The surface this binder covers is a stretch of β-strands, edged by loops, on a single-stranded DNA-binding protein from Alphaproteobacteria. The binder is a helical minibinder of 71 residues. Every structure and outcome here comes from computation, and none has been checked by experiment.

The target sequence: MTNIVILNGNLGADPEVRNTGNGNRVANFSLATSRPRYADGSIVRDENGRAEQDTEWHRVVAFNGQAKSAEKCVKGMKVLVIGRNKTQKWTDKEGVTRYTTEVIAEKIEFQAWPKRVNDAGGANDPDDEIPF

The starting binder: GKSVEELFEDFFEALAEDDSLWQELMGGASPEERHEIYDALTEAFDRALARGELTPEAVVREAKRILRERR

Here is the predicted structure of the unmutated complex.
Amino acid sequence: MTNIVILNGNLGADPEVRNTGNGNRVANFSLATSRPRYADGSIVRDENGRAEQDTEWHRVVAFNGQAKSAEKCVKGMKVLVIGRNKTQKWTDKEGVTRYTTEVIAEKIEFQAWPKRVNDAGGANDPDDEIPF
Amino acid sequence: GKSVEELFEDFFEALAEDDSLWQELMGGASPEERHEIYDALTEAFDRALARGELTPEAVVREAKRILRERR
Repeated sequence: MTNIVILNGNLGADPEVRNTGNGNRVANFSLATSRPRYADGSIVRDENGRAEQDTEWHRVVAFNGQAKSAEKCVKGMKVLVIGRNKTQKWTDKEGVTRYTTEVIAEKIEFQAWPKRVNDAGGANDPDDEIPF
Repeated sequence: GKSVEELFEDFFEALAEDDSLWQELMGGASPEERHEIYDALTEAFDRALARGELTPEAVVREAKRILRERR
């Protein structure tokens, strides 16, 4: 049976990394993927004619070699993740059963850095837009 | 011969492939608690390695013991 997830998206924050005394690593990060939002078979547009975005958030966990790759990532970086889904069941404070799914990364590839520089007239104001 | 890094990778691969063992460790854990579990697993791995009892079951048992100590 097949369980393959392929994600190309932007990190929501810098990864959280945990290390053993022997140098082994576990890394966690969130990844946003977006598609144009559709209603009745057509792209929904805002008042400026821009396509509204339907954003999905993914929880990613990576170990050792892939954690070392993840550790190099920063908020807003675009990456390709190949991995598999793993779901866990839990009960919240109100006694409600909930399910959380993570992607266990088997490969992480860097695609693009977030744009953040004060090059001559090229800088973007990070407060104007989320870089996803 | 495997390195410690290879043994760590083998452990997480075995844990991820074993739904029963995964649920034993992660079952009932909220998203917030998962970070604590990953911290406990890294420590448990080191303890199990030092004892010469490096099996997925032994690491999970030790991780659960560490989590109980922190409560």

Each mutant is compared with the incumbent, the best design so far. The first incumbent is the starting binder, which cannot be placed on the target with any confidence.

Q: What does F8Y, in the binder's first helix, do?

A: Predicted binding is reduced, and the starting design stays. Tyrosine adds a hydroxyl to the ring, but neither version has a reliable placement, so no contacts can explain the loss.

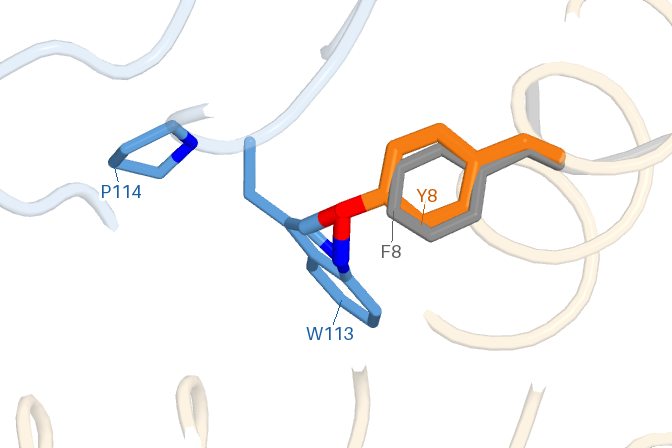
F8Y is shown near target W113 and P114, with the old binder laid onto the new pose, the old side chain in gray, the new one in orange and target residues in blue. Dashes in these pictures mark polar contacts in a single prediction; only those that persist from model to model count as bonds in the text.

Q: How about H35F, in the third helix?

A: Predicted binding is improved, and this mutant becomes the incumbent. The binder now has a credible placement, with F35 lying against target E16, R18, V26, A27 and N28. A nonpolar ring plausibly suits this patch better than histidine, since even charged residues such as glutamate and arginine offer hydrocarbon stems to rest on.

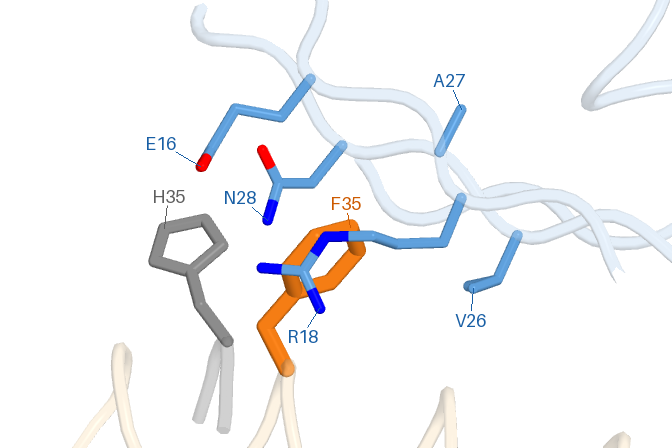
H35F is shown with target E16, R18, V26, A27 and N28.

Q: Two turns along the same helix, what comes of T42L?

A: The edit is predicted to be helpful and is carried forward. Threonine meets only target F63, whereas leucine keeps that contact and also reaches T20, N24, R25 and V26. The longer, greasier side chain appears to fill space that threonine leaves open.

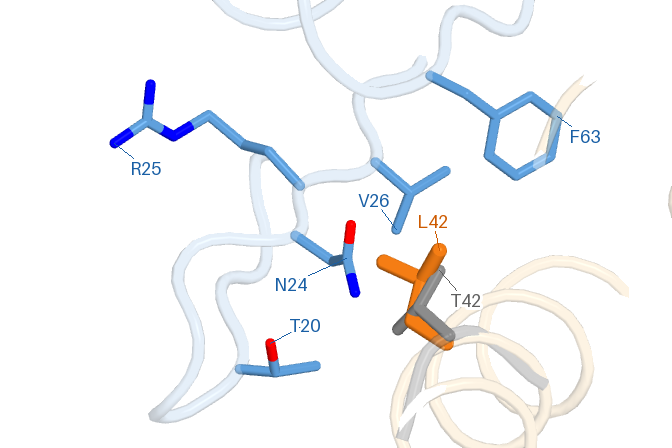
T42L appears among target T20, N24, R25, V26 and F63.

Q: What happens with F8L, back in the first helix?

A: Predicted binding is sharply reduced, so F8 stays. In the incumbent its ring rests against target F63; with leucine, the whole binder's placement becomes uncertain. Both residues are hydrophobic, which suggests that the ring's size or flat shape matters here.

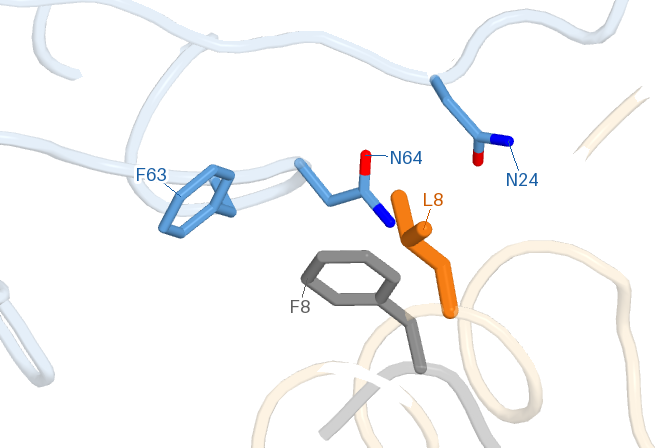
F8L is drawn beside target N24, F63 and N64.

Q: And if L42D puts a charge on the third helix?

A: This is predicted to be very harmful, and leucine is retained. Where L42 sits among target T20, N24, R25, V26 and F63, the mutant has no dependable placement. Aspartate probably pays heavily for shedding water beside the valine and phenylalanine, even with an arginine nearby.

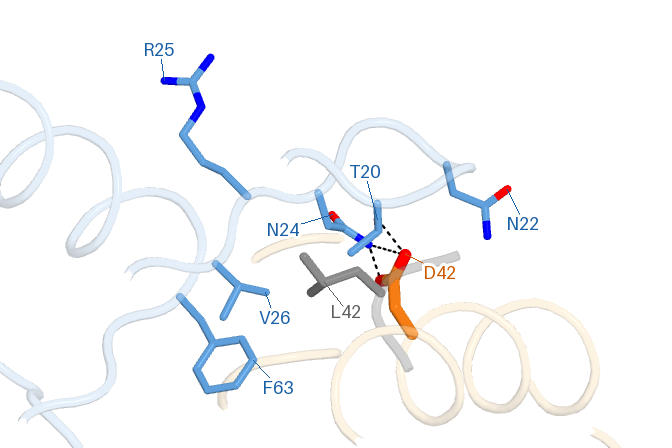
L42D is shown with target T20, N22, N24, R25, V26 and F63.

Q: How does F35I, also in the third helix, fare?

A: Predicted binding is greatly reduced, and the incumbent stands. The phenylalanine spans target E16 and R18 on one strand and V26 through N28 on another, while isoleucine leaves the binder without a trustworthy position. Since histidine also does worse than phenylalanine, this site seems to favor a side chain both broad and nonpolar.

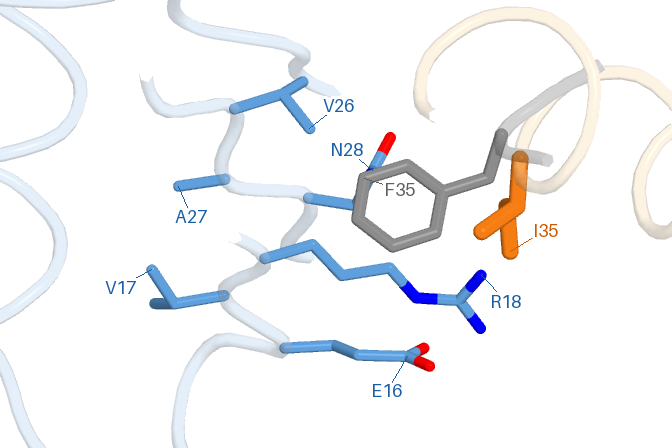
F35I is seen against target E16, V17, R18, V26, A27 and N28.

Q: What is the effect of D46P, farther along that helix?

A: It is predicted to be strongly harmful and is dropped. Binder D46 hydrogen-bonds to target T20, N22 and N24, whereas proline only grazes N22 and, lacking a backbone NH, may also distort the helix. Elsewhere, binder E17 and D19 gain salt bridges to target R84 and K86 respectively, and binder R34 gains a hydrogen bond to the K86 backbone, but these do not make up the loss.

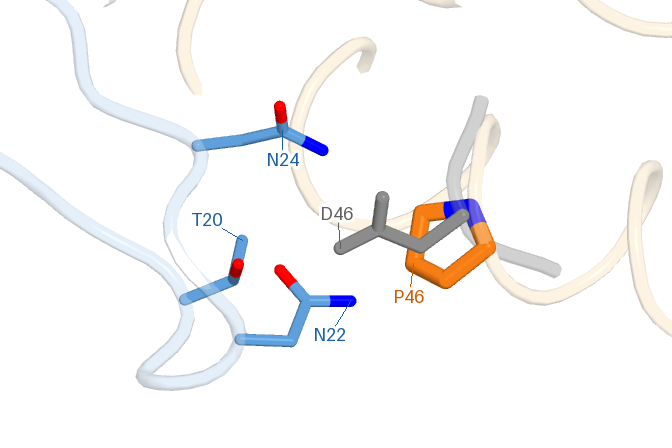
D46P is drawn with target T20, N22 and N24.

Q: Near the start of the third helix, what does R34H bring?

A: Predicted binding is improved, giving a new incumbent. Both side chains lie against target Q88 and E102, but histidine replaces the salt bridge to E102 with a hydrogen bond. Binder D19 gains a salt bridge to target K86, binder F35 reaches target V17, and binder Y38 settles against E102, while binder W22 loses its hydrogen bond to Q88. The shorter residue may let the surrounding interface seat better.

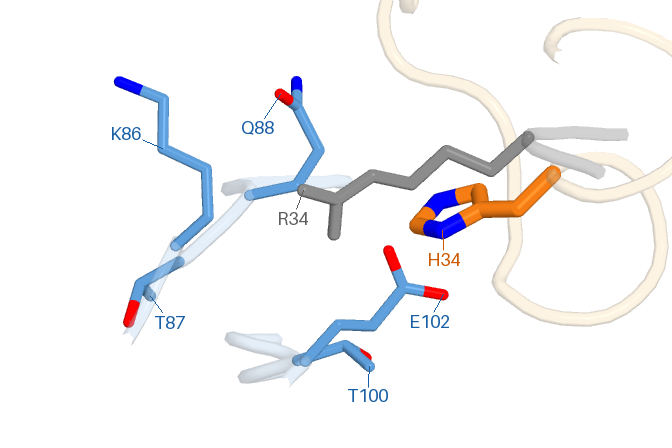
R34H appears with target K86, T87, Q88, T100 and E102.

Q: What follows when A16F enlarges a side chain in the first helix?

A: The edit is predicted to be helpful and joins the incumbent. Alanine offers only a backbone hydrogen bond to target K86. Phenylalanine preserves it and lays its ring against target R84, K86 and I104, probably covering the isoleucine and the hydrocarbon portions of the basic side chains.

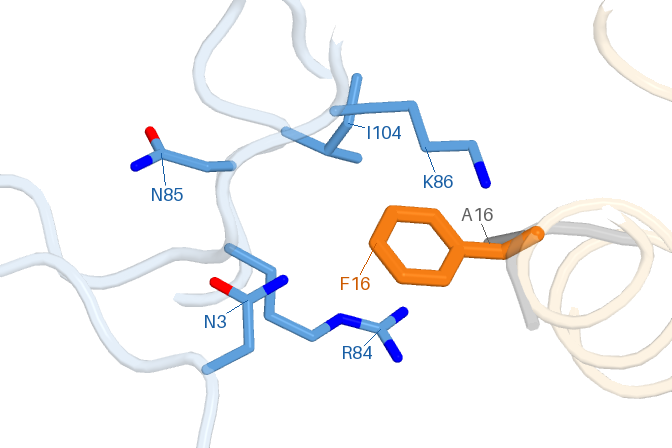
A16F is shown with target N3, R84, N85, K86 and I104.

Q: What does F8Y do in the present incumbent?

A: Predicted binding is reduced by a wide margin, so phenylalanine remains. Tyrosine contacts target N64 instead of F63. Binder L42 also loses F63, binder F12 loses target I104, and binder F16 shifts its packing from target K86 to F63. Accommodating the hydroxyl seems to disturb the hydrophobic contacts well beyond position 8.

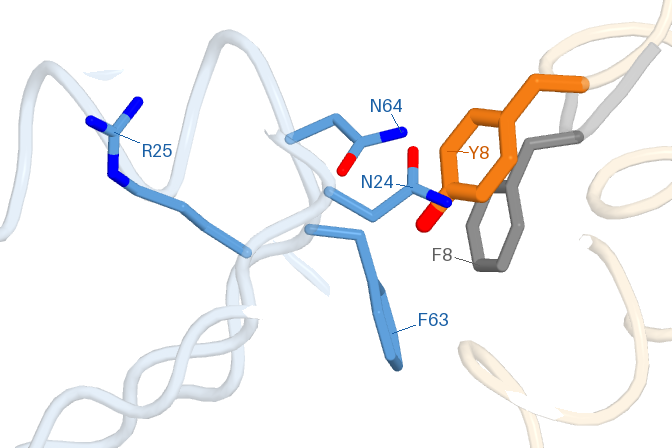
F8Y is drawn beside target N24, R25, F63 and N64.

Q: What about removing a hydroxyl, with Y38F in the third helix?

A: That is predicted to be harmful, and Y38 is kept. Tyrosine lies against target V26, V61, F63 and E102 and hydrogen-bonds to E102, while phenylalanine retains only V61 and F63. The hydroxyl likely ties the ring to the polar edge of a hydrophobic patch.

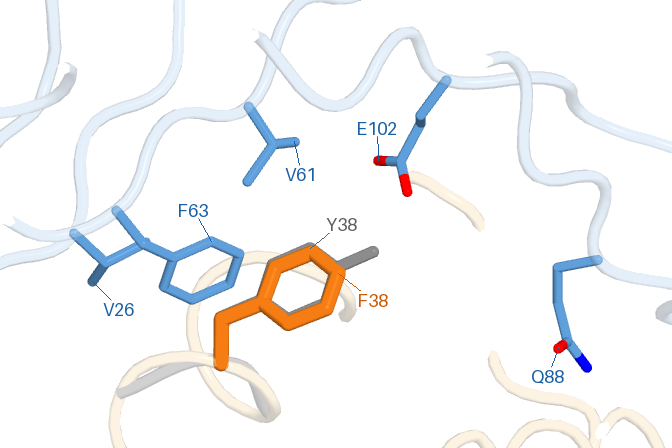
Y38F is seen among target V26, V61, F63, Q88 and E102.

Q: How does V4I, early in the first helix, turn out?

A: Predicted binding is essentially unchanged, and the incumbent keeps valine. V4 only brushes target N24, and isoleucine makes similarly faint contact with N22 and N24. At the rim of the interface, an extra carbon apparently has little to do.

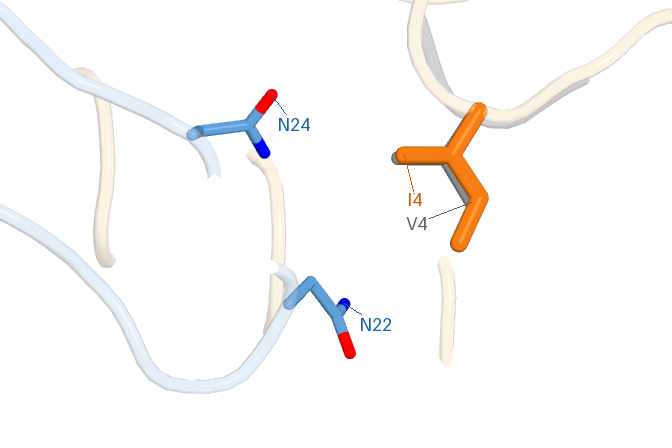
V4I is shown near target N22 and N24.

Q: One turn farther on, what is the result of F8I?

A: The edit is predicted to be very harmful and is discarded. Isoleucine gives up target F63 and merely skims N24 and N64. Again binder F12 loses target I104, and binder F16 moves from target K86 to F63. A new hydrogen bond from binder Q23 to the target T87 backbone and a salt bridge from binder E36 to target R18 do not compensate. Together with the leucine and tyrosine mutants, this points to a preference for a plain phenyl ring.

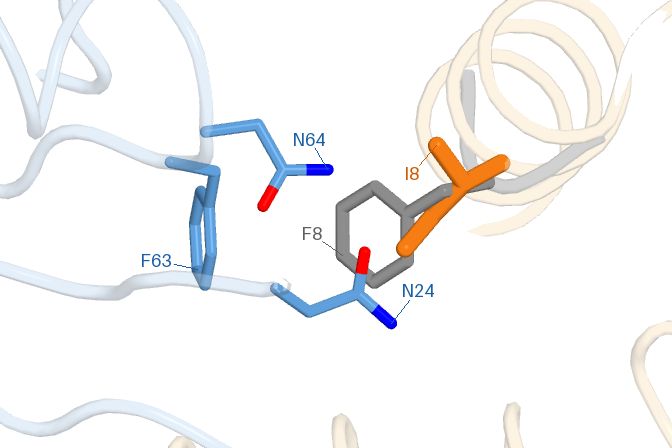
F8I appears beside target N24, F63 and N64.

Q: What does D46T do to the design?

A: Predicted binding is much reduced, so aspartate stays in the third helix. Its hydrogen bonds to target T20, N22 and N24 give way to a binder that cannot be reliably placed. Threonine can hydrogen-bond and has the backbone NH that proline lacks, so the two mutants together suggest that the carboxylate's shape or charge matters.

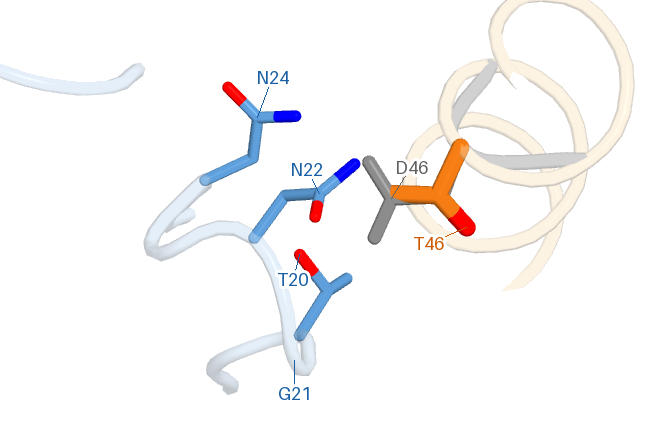
D46T is shown with target T20, G21, N22 and N24, the mutant laid onto the earlier design's pose.

Q: And next door, F45L?

A: It is predicted to be harmful, and the incumbent holds. Either residue makes only glancing contact with target N24, so the local contacts do not explain this. Elsewhere, binder F8 trades target F63 for N24, binder F12 loses target I104, binder F16 trades target K86 for F63, and binder D46 gains packing against target T20. F45 may act indirectly, by holding the first helix in position.

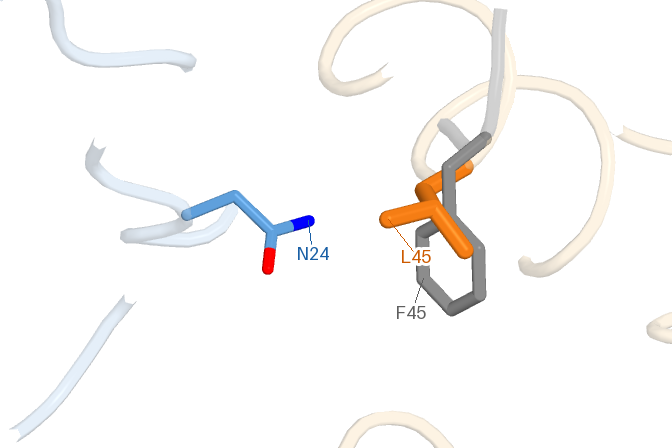
F45L is drawn with target N24.

Q: Where does H34N, in the third helix, leave the design?

A: The edit is predicted to be harmless, but with no clear gain H34 stays. Asparagine keeps the hydrogen bond and packing with target E102, and hydrogen-bonds to target Q88 where histidine rests against it. Binder Q23 gains contact with target K89, and binder M26 and A29 form backbone hydrogen bonds to Q88. Either compact polar residue seems to serve, and added contacts need not mean a better design.

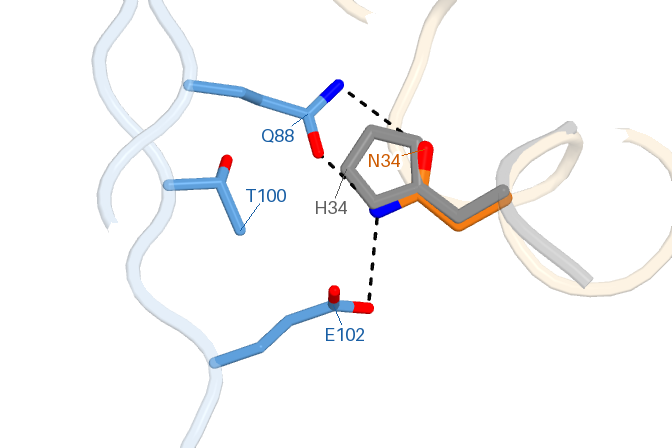
H34N is shown with target Q88, T100 and E102.

The best design overall carries H35F, T42L, R34H and A16F. Its predicted binding is greatly improved over the start, and its interface is modelled with confidence.

The final binder: GKSVEELFEDFFEALFEDDSLWQELMGGASPEEHFEIYDALLEAFDRALARGELTPEAVVREAKRILRERR

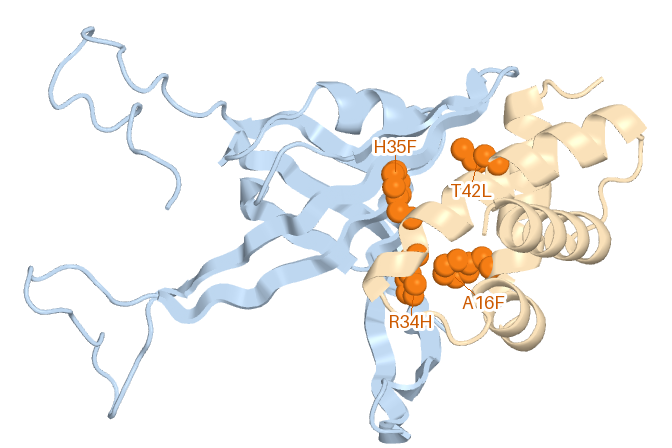
The whole final complex is shown with the target in pale blue, the binder in pale orange and the side chains that differ from the start as orange spheres.

What, then, does this target want from a binder? Along the third helix, the predictions favor a broad nonpolar ring at 35 over the target strands bearing R18 and V26, and leucine at 42 beside target V26 and F63. They also favor specific polar partners: tyrosine at 38 and a compact hydrogen-bonding residue at 34 for target E102, and aspartate at 46 for target T20, N22 and N24.

On the first helix, they favor phenylalanine at 8 against target F63 and at 16 against target R84, K86 and I104, perhaps supported by binder F45. Binder F12 adds hydrophobic contact, and binder E13, E17 and D19 form salt bridges with target R84 or K86, though no mutant tests these positions.

The predictions argue against aliphatic replacements for the binder's rings at 8, 35 and 45, adding a hydroxyl at 8 or removing it at 38, aspartate at 42, and proline or threonine at 46.